User: The target is Holliday junction branch migration complex subunit RuvA, from Candidatus Hydrogenedentes.

Target sequence: MFAFLRGIVHAKTLNGIALDVGGVGFAVQTPEFVLRKLSINQEALLLTHCHIREDDFQIFGFMKEEEKSLFELLLGISGVGPKVAMAVVSALPPGPFAEAVQHNDITAITRAQGVGKKLAQRILVEVKTRMGQNPEWEALFGEPAADGARLEGDDAYEALLSLGCTPAEARKAVTAARAAFGGEARDEDVVRSALQSMARK

Starting binder sequence: DYDYVFANPGTLRRAMRLQRRVIQSMSVSSKEGVLMMYRLQVFLAAAKRRRGELSEEVLQEVEALREAVNAFEERYLAYERRRRHQ

Modelled complex:
Amino acid sequence: MFAFLRGIVHAKTLNGIALDVGGVGFAVQTPEFVLRKLSINQEALLLTHCHIREDDFQIFGFMKEEEKSLFELLLGISGVGPKVAMAVVSALPPGPFAEAVQHNDITAITRAQGVGKKLAQRILVEVKTRMGQNPEWEALFGEPAADGARLEGDDAYEALLSLGCTPAEARKAVTAARAAFGGEARDEDVVRSALQSMARK
Amino acid sequence: DYDYVFANPGTLRRAMRLQRRVIQSMSVSSKEGVLMMYRLQVFLAAAKRRRGELSEEVLQEVEALREAVNAFEERYLAYERRRRHQ
């Protein structure tokens, strides 16, 4: 499994490139916006995802880690294979995708080829679930969870530490409470909401 | 443990003021209020053990928080007594 491929762009195709890596030509599929940035006979480094099946071997290439991460997140969703995942990334790169998730914009997600309303709804639910469970996805979506490292000195966060929370517990509680209240939460409401969550067993 | 919490006196003072406002607003019949009371009692015991390390400004906030927690506890015990006899 290749984590990345570095080589000379030998040719551009409709859906990607032929990348010459030390005399070996790899067929790498890319989003159109990546393809437009690549030039024949220029060096490129692509972050790759290898899709391997019994009779199939496909390489998908991206310029940025967040692009590859979005593709891999989508692949983990039931009903989303590599073709659909690539269509979604191509139609909604990480920034626009995060915006669509924030606004529950089903229509934006259905712009991806092969994505109907039912699948778009599943994508939204699964992405929001994983965003709440996994801090690594915070940076991908630009939600308040991406500011987790900046919670030191935050009054609600510090109050939860004094109440015996670990840093991880306090970050999770503050993030969840602020998500529930939108952007207008007072610190008192954040602490109260966090305590309510902790008291439910 | 509490080493980080007590290392930042300005931050700690603001956190304690917030905690005081929150506990003063909570119902003695709420699970979250009772949880907060118990958690603050543990914190206040830690502050008592460290009182020689704390500035006068921090100690003043510790005492204000202690008074608020004690007031909540008195109301909670009275509430519990009435509930058990009804």

All structures and binding outcomes here are computed predictions, not measurements.

The first variant is Phe43→Ile, in the binder's third helix, where the phenylalanine rests against target Ser162. What happens?

Advisor: The modelled interaction gets weaker. Ile43 only grazes target Ser162. Binder Tyr2 also loses its contact with that serine, and binder Val5 comes away from target Leu161, although binder Gln19 gains a hydrogen bond to the serine. The aromatic ring probably fills a space that the shorter, branched side chain cannot span. The starting design remains the current lead.

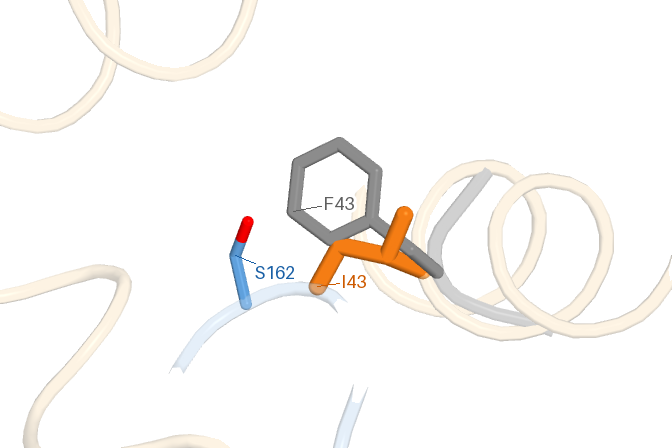
Phe43→Ile beside target Ser162, with the old side chain in gray, the new one in orange and the target in blue. Here and below, any dashes link polar atoms that lie close in one sampled model; the text goes by what most predictions agree on, which may be fewer bonds.

User: What about Asn8→Arg/Thr11→Pro/Ser27→Asp? Binder Asn8 and Ser27 sit in loops with no steady target contact, while Thr11, in the second helix, touches target Glu158.

Advisor: This variant is predicted to strengthen binding, and it becomes the current lead with all three edits. Arg8 forms a salt bridge with target Glu158, Pro11 keeps the packing against that glutamate, and binder Tyr4 gives up its hydrogen bond to it. Asp27 makes no lasting contact. The new charge pair is a plausible reason, and proline may suit a position early in a helix, but the contributions cannot be separated.

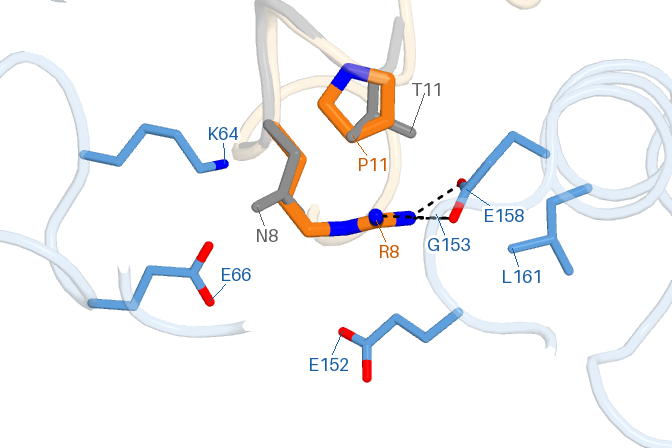
Asn8→Arg and Thr11→Pro, with target residues including Gly153, Glu158 and Leu161.

User: Binder Ala15, in the second helix, lies against target Glu158 and Ala159. How does Ala15→Phe fare?

Advisor: Predicted affinity is much lower, so alanine stays. Phe15 keeps both contacts and also reaches target Ser162, but binder Pro11 loses target Glu158 and binder Met26 loses target Leu195. The helices seem to approach closely here, and a large ring may disturb the fit on either side.

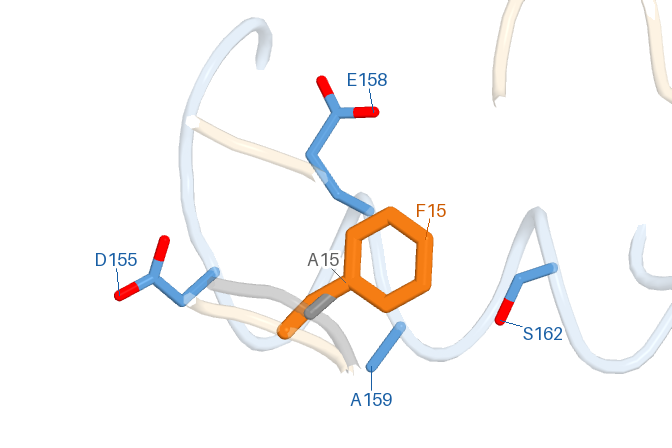
Ala15→Phe among target Asp155, Glu158, Ala159 and Ser162.

User: On the same helix, binder Gln19 touches target Ala159 and hydrogen bonds to its backbone. What does Gln19→Leu do?

Advisor: It comes out ahead in the prediction and joins the current lead. Leu19 gives up the hydrogen bond but packs against both Ala159 and Leu163 of the target. Elsewhere, binder Tyr2 gains a hydrogen bond to the backbone of target Ser162, binder Met26 moves from target Leu195 to Arg192, and binder Met36 leaves target Leu163. Fitting against both of these nonpolar neighbours probably lets Leu19 more than repay the lost bond.

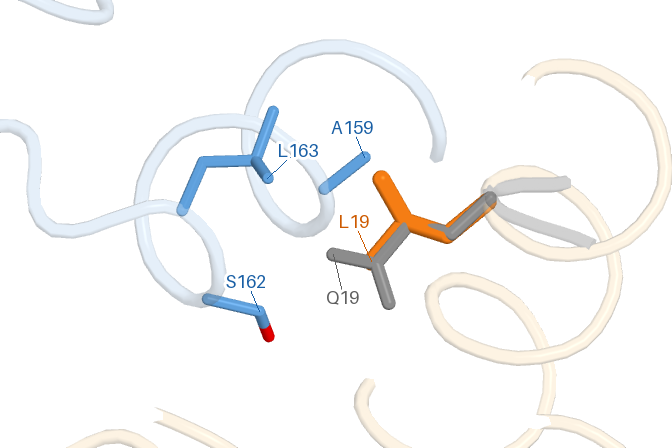
Gln19→Leu beside target Ala159, Ser162 and Leu163.

User: Binder Arg14, also in the second helix, packs against target Asp155, forms a salt bridge with it and hydrogen bonds to the backbone of target Gly153. What happens with Arg14→Ala?

Advisor: Predicted affinity is about the same, and the current lead keeps its arginine. Ala14 just brushes target Asp155, and the binder shifts its position on the target. The lost contacts do not explain this result. Possibly water competes well for these polar groups, leaving their pairing little net value.

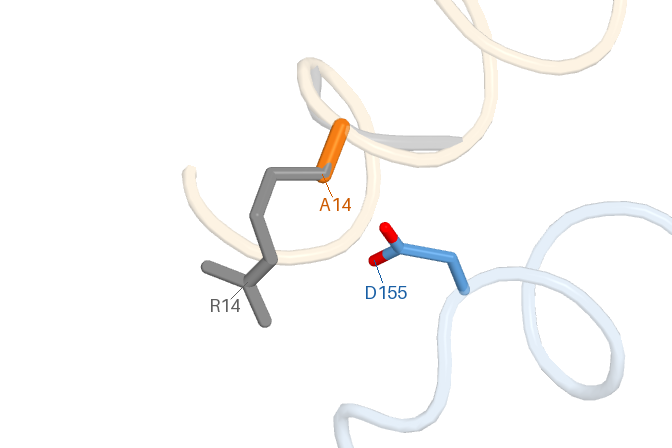
Arg14→Ala next to target Asp155.

User: Consider Val22→Ile/Met36→Ile/Arg39→Ala. Binder Val22, in the second helix, touches target Glu188 and Val191. In the third, Met36 touches target Leu195, while Arg39 lies along target Leu163 and hydrogen bonds to its backbone.

Advisor: The modelled interaction gets much weaker, and none of the edits is kept. Both isoleucines retain their predecessors' partners, and Ala39 still touches target Leu163 but without the hydrogen bond. Binder Tyr2 also comes off target Ser162, and binder Leu18 off target Val191. The missing bond may matter, or the stiff isoleucines may disturb nearby packing; this variant cannot distinguish the two.

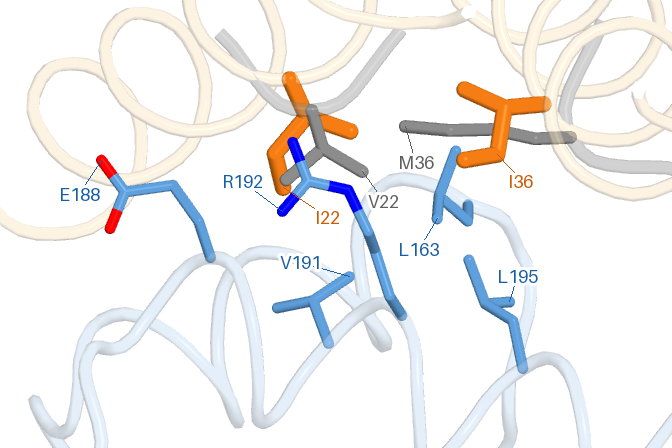
Val22→Ile and Met36→Ile, with target Leu163, Glu188, Val191, Arg192 and Leu195.

User: And Leu40→Met? This leucine in the binder's third helix contacts target Leu163.

Advisor: The two designs come out about level in the prediction, so Leu40 stays. Met40 meets the same target leucine, which suggests that either nonpolar side chain can cover this spot.

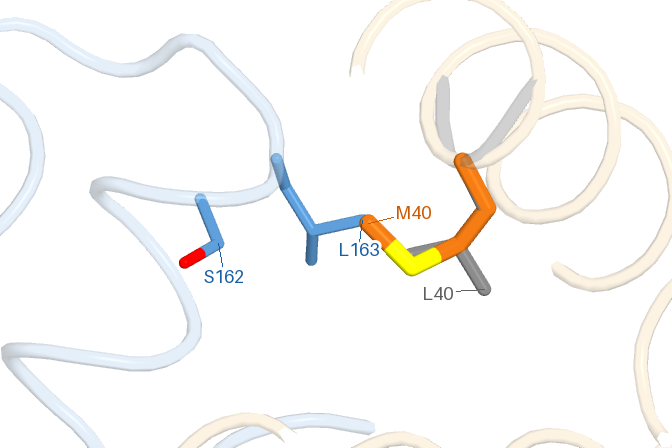
Leu40→Met near target Ser162 and Leu163.

User: Next is Tyr4→Glu/Ala15→Val/Met26→Ala. Binder Tyr4, in the first helix, touches target Leu161, Ala15 meets target Glu158 and Ala159, and Met26 reaches from a loop to target Arg192.

Advisor: This combination is expected to reduce affinity and is not carried forward. Neither Glu4 nor Ala26 holds a steady contact, while Val15 keeps the alanine's partners. Binder Tyr2 and Arg14 lose their hydrogen bonds to the target backbone, and binder Pro11 parts from target Glu158. Lost packing at positions 4 and 26 and crowding at 15 could each contribute.

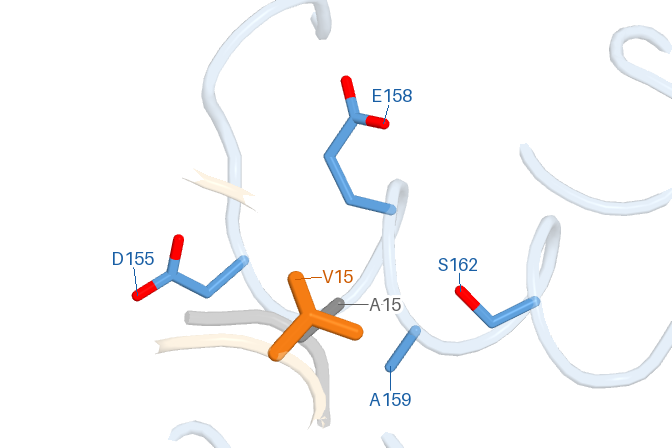
Ala15→Val among target Asp155, Glu158, Ala159 and Ser162.

User: How about Ala15→Asn/Leu18→Arg/Ser25→Gln, all in the binder's second helix? Ala15 faces target Glu158 and Ala159, Leu18 nestles among target Asp155, Asp187, Glu188 and Val191, and Ser25 hydrogen bonds to target Arg192.

Advisor: It comes out far behind in the prediction, leaving the current lead unchanged. No reliable bound arrangement emerges, so the new contacts are unknown. Arginine might look suited to the acidic residues around binder Leu18, but that site may depend on snug nonpolar packing. That is a tentative reading, since the other two edits could also be responsible.

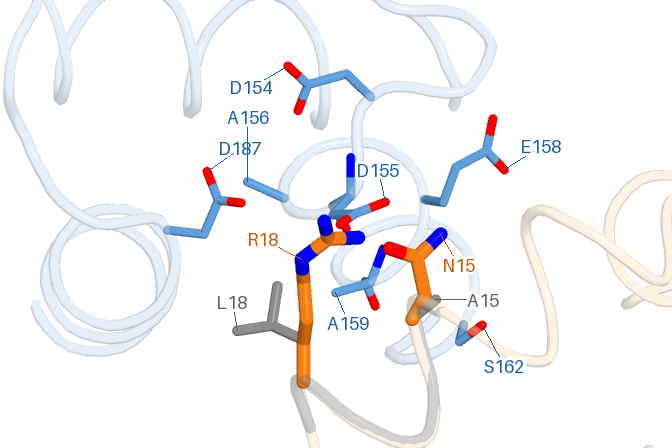
Leu18→Arg and Ala15→Asn overlaid on the current lead's pose, with target residues including Asp155, Glu158, Ala159 and Asp187.

User: What of Leu19→Arg/Val22→Gln/Glu32→Asp? Binder Leu19 touches target Ala159 and Leu163, and Val22 touches target Glu188 and Val191. Glu32, in the third helix, lies against target Leu195 and Gln196 and hydrogen bonds to the latter.

Advisor: These edits are predicted to weaken binding greatly, and they are dropped. The binder's placement is too uncertain to read contacts from. Putting charged and polar groups against target Ala159, Leu163 and Val191 would plausibly strip them of water with little in return.

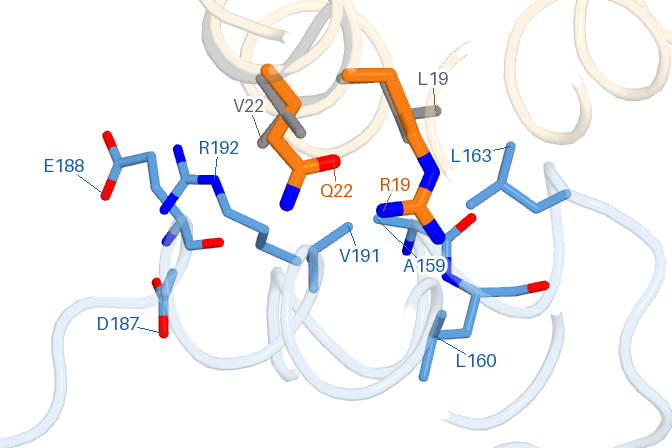
Leu19→Arg and Val22→Gln overlaid on the current lead's pose, with target residues including Ala159, Leu163, Glu188 and Val191.

User: Take Leu18→Asp/Leu19→Glu/Arg21→Glu. Binder Leu18 contacts target Val191 and its acidic neighbours, and Leu19 covers target Ala159 and Leu163. Arg21, on the same helix, packs against target Glu188 and forms a salt bridge with it.

Advisor: Predicted affinity is far lower, and the current lead stands. The modelled complex is too doubtful to assign contacts. Charge repulsion is a likely cause, as the new carboxylates would face a surface bearing target Asp155, Asp187 and Glu188. Removing both leucines probably adds to the cost.

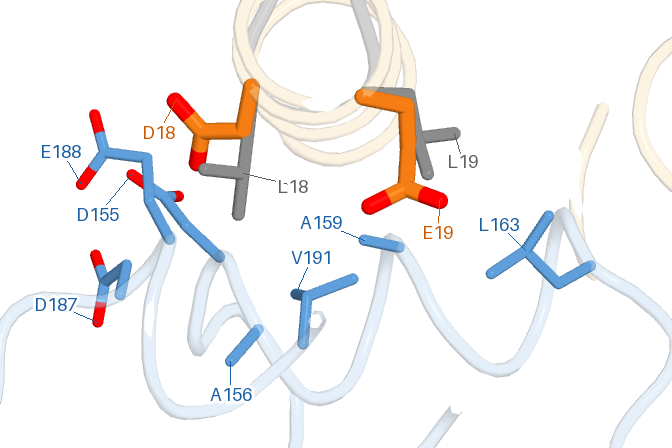
Leu18→Asp and Leu19→Glu overlaid on the current lead's pose, with target residues including Asp155, Leu163, Asp187 and Glu188.

User: What happens with Tyr2→Phe/Leu19→Asn/Glu32→Asp? Binder Tyr2, in a loop, touches target Ser162 and hydrogen bonds to its backbone. Leu19 meets target Ala159 and Leu163, and Glu32 meets target Leu195 and Gln196, bonding to the glutamine.

Advisor: The modelled interaction is essentially unchanged, so the edits are not adopted. Phe2 and Asp32 keep the packing but lose the hydrogen bonds, and Phe2 adds target Gly164. Asn19 retains both of leucine's partners and bonds to the backbone of target Ala159. Binder Met26 returns to target Leu195, and binder Met36 to target Leu163. Position 19 may therefore depend more on size and fit than on being strictly nonpolar, though gains and losses could be cancelling.

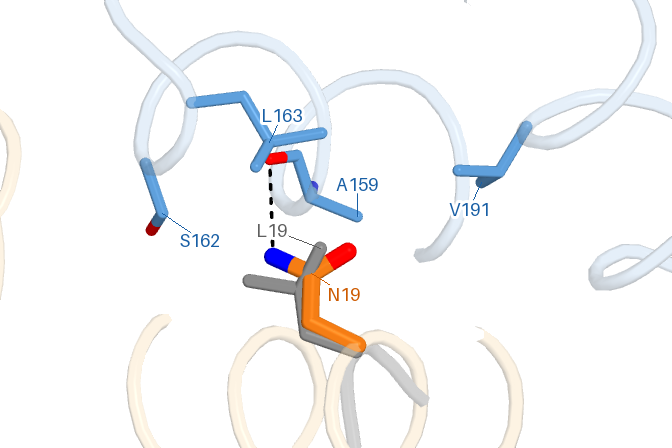
Leu19→Asn with target Ala159, Ser162, Leu163 and Val191.

User: And Leu18→Ile/Glu32→Gln/Met36→Leu? Binder Leu18 touches target Asp155, Asp187, Glu188 and Val191. Glu32 and Met36 both contact target Leu195, and Glu32 also touches and bonds to target Gln196.

Advisor: The variant comes out behind in the prediction and is set aside. Ile18 no longer reaches target Val191, Gln32 keeps its packing without the hydrogen bond, and Leu36 adds target Leu163. Binder Tyr2 and Arg14 lose their bonds to the target backbone. Leucine's shape may matter at position 18, although that edit is not tested alone.

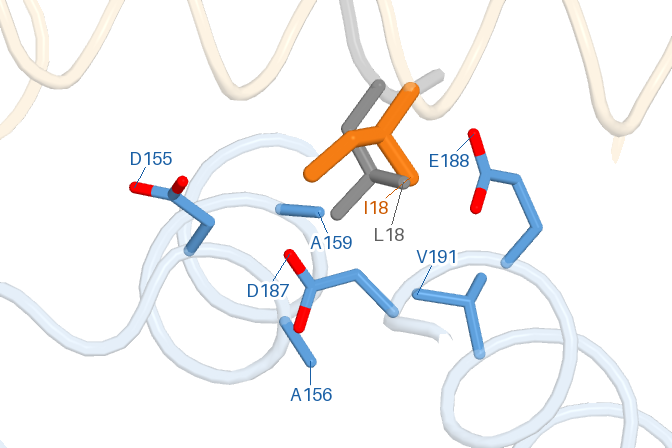
Leu18→Ile with target residues including Asp155, Asp187, Glu188 and Val191.

User: How does Pro11→Gln/Ala15→Asn/Glu32→Gln do? Binder Pro11 touches target Gly153 and Glu158, Ala15 touches target Glu158 and Ala159, and Glu32 has its contacts with target Leu195 and Gln196.

Advisor: It is expected to reduce affinity, so the current lead holds. Gln11 hydrogen bonds to target Asp155, and Asn15 to target Ser162 and the backbone of target Glu158. However, Gln32 lacks the bond to target Gln196, and binder Tyr2 and Arg14 again lose their backbone bonds. The new polar contacts apparently fail to repay what they displace, which fits a tight space at position 15 without proving it.

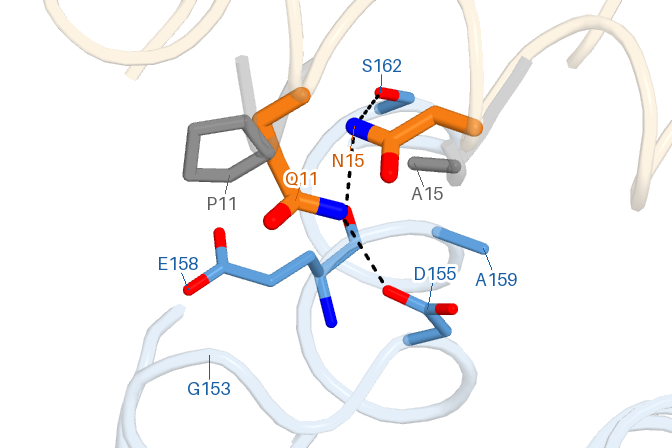
Ala15→Asn and Pro11→Gln, with target Gly153, Asp155, Glu158, Ala159 and Ser162.

User: What about Phe43→Glu, replacing the binder ring that rests against target Ser162?

Advisor: It is predicted to weaken binding sharply, and phenylalanine stays. The binder shifts, and Glu43 lies against target Leu163 and Gly164 instead. Binder Tyr2 loses target Ser162 and binder Val5 loses target Leu161, as with isoleucine at this position. Both results suggest that the ring helps seat the binder's N-terminal segment, and a negative charge may be a further burden near this acidic surface.

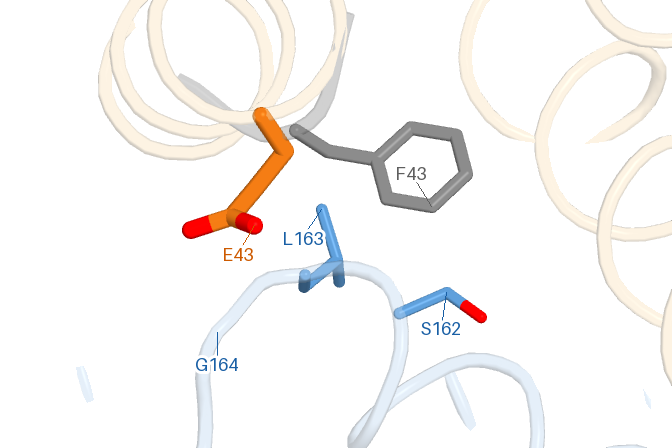
Phe43→Glu beside target Ser162, Leu163 and Gly164.

User: Which design is best overall?

Advisor: It is the current lead, carrying Asn8→Arg/Thr11→Pro/Gln19→Leu/Ser27→Asp. Its predicted affinity is much higher than the starting design's, and its interface is modelled with confidence.

Final binder sequence: DYDYVFARPGPLRRAMRLLRRVIQSMDVSSKEGVLMMYRLQVFLAAAKRRRGELSEEVLQEVEALREAVNAFEERYLAYERRRRHQ

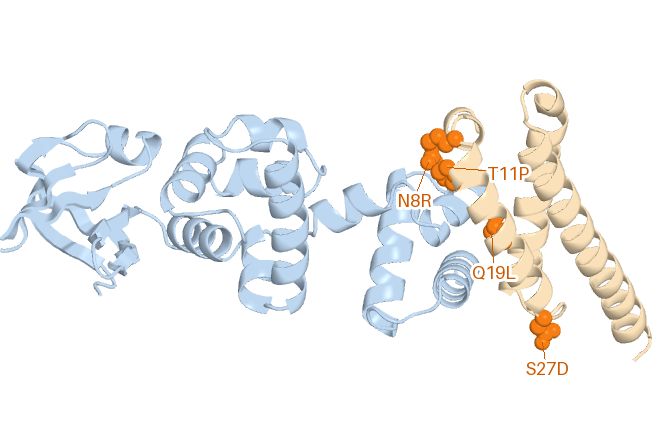
The whole final complex, with the target in pale blue, the binder in pale orange and the side chains that differ from the start as orange spheres.

User: What does this target want from a binder?

Advisor: The predictions favor close, largely nonpolar packing from the binder's second and third helices over target Ala159, Ser162, Leu163, Val191 and Leu195. Single edits give the clearest guidance for the binder: a small alanine at 15, leucine over glutamine at 19, and an aromatic ring at 43. Combined edits suggest, less firmly, keeping binder Leu18 and Val22 against target Val191, binder Arg8 and Arg21 paired with target Glu158 and Glu188, and binder Arg39 bonded to the backbone of target Leu163.

The binder tolerates alanine at 14, methionine at 40 and, in one combination, asparagine at 19. The predictions disfavor bulk at 15, isoleucine or glutamate at 43, and combinations that put either charge at 18 or 19. They favor preserving the close fit over adding hydrogen bonds that disturb it.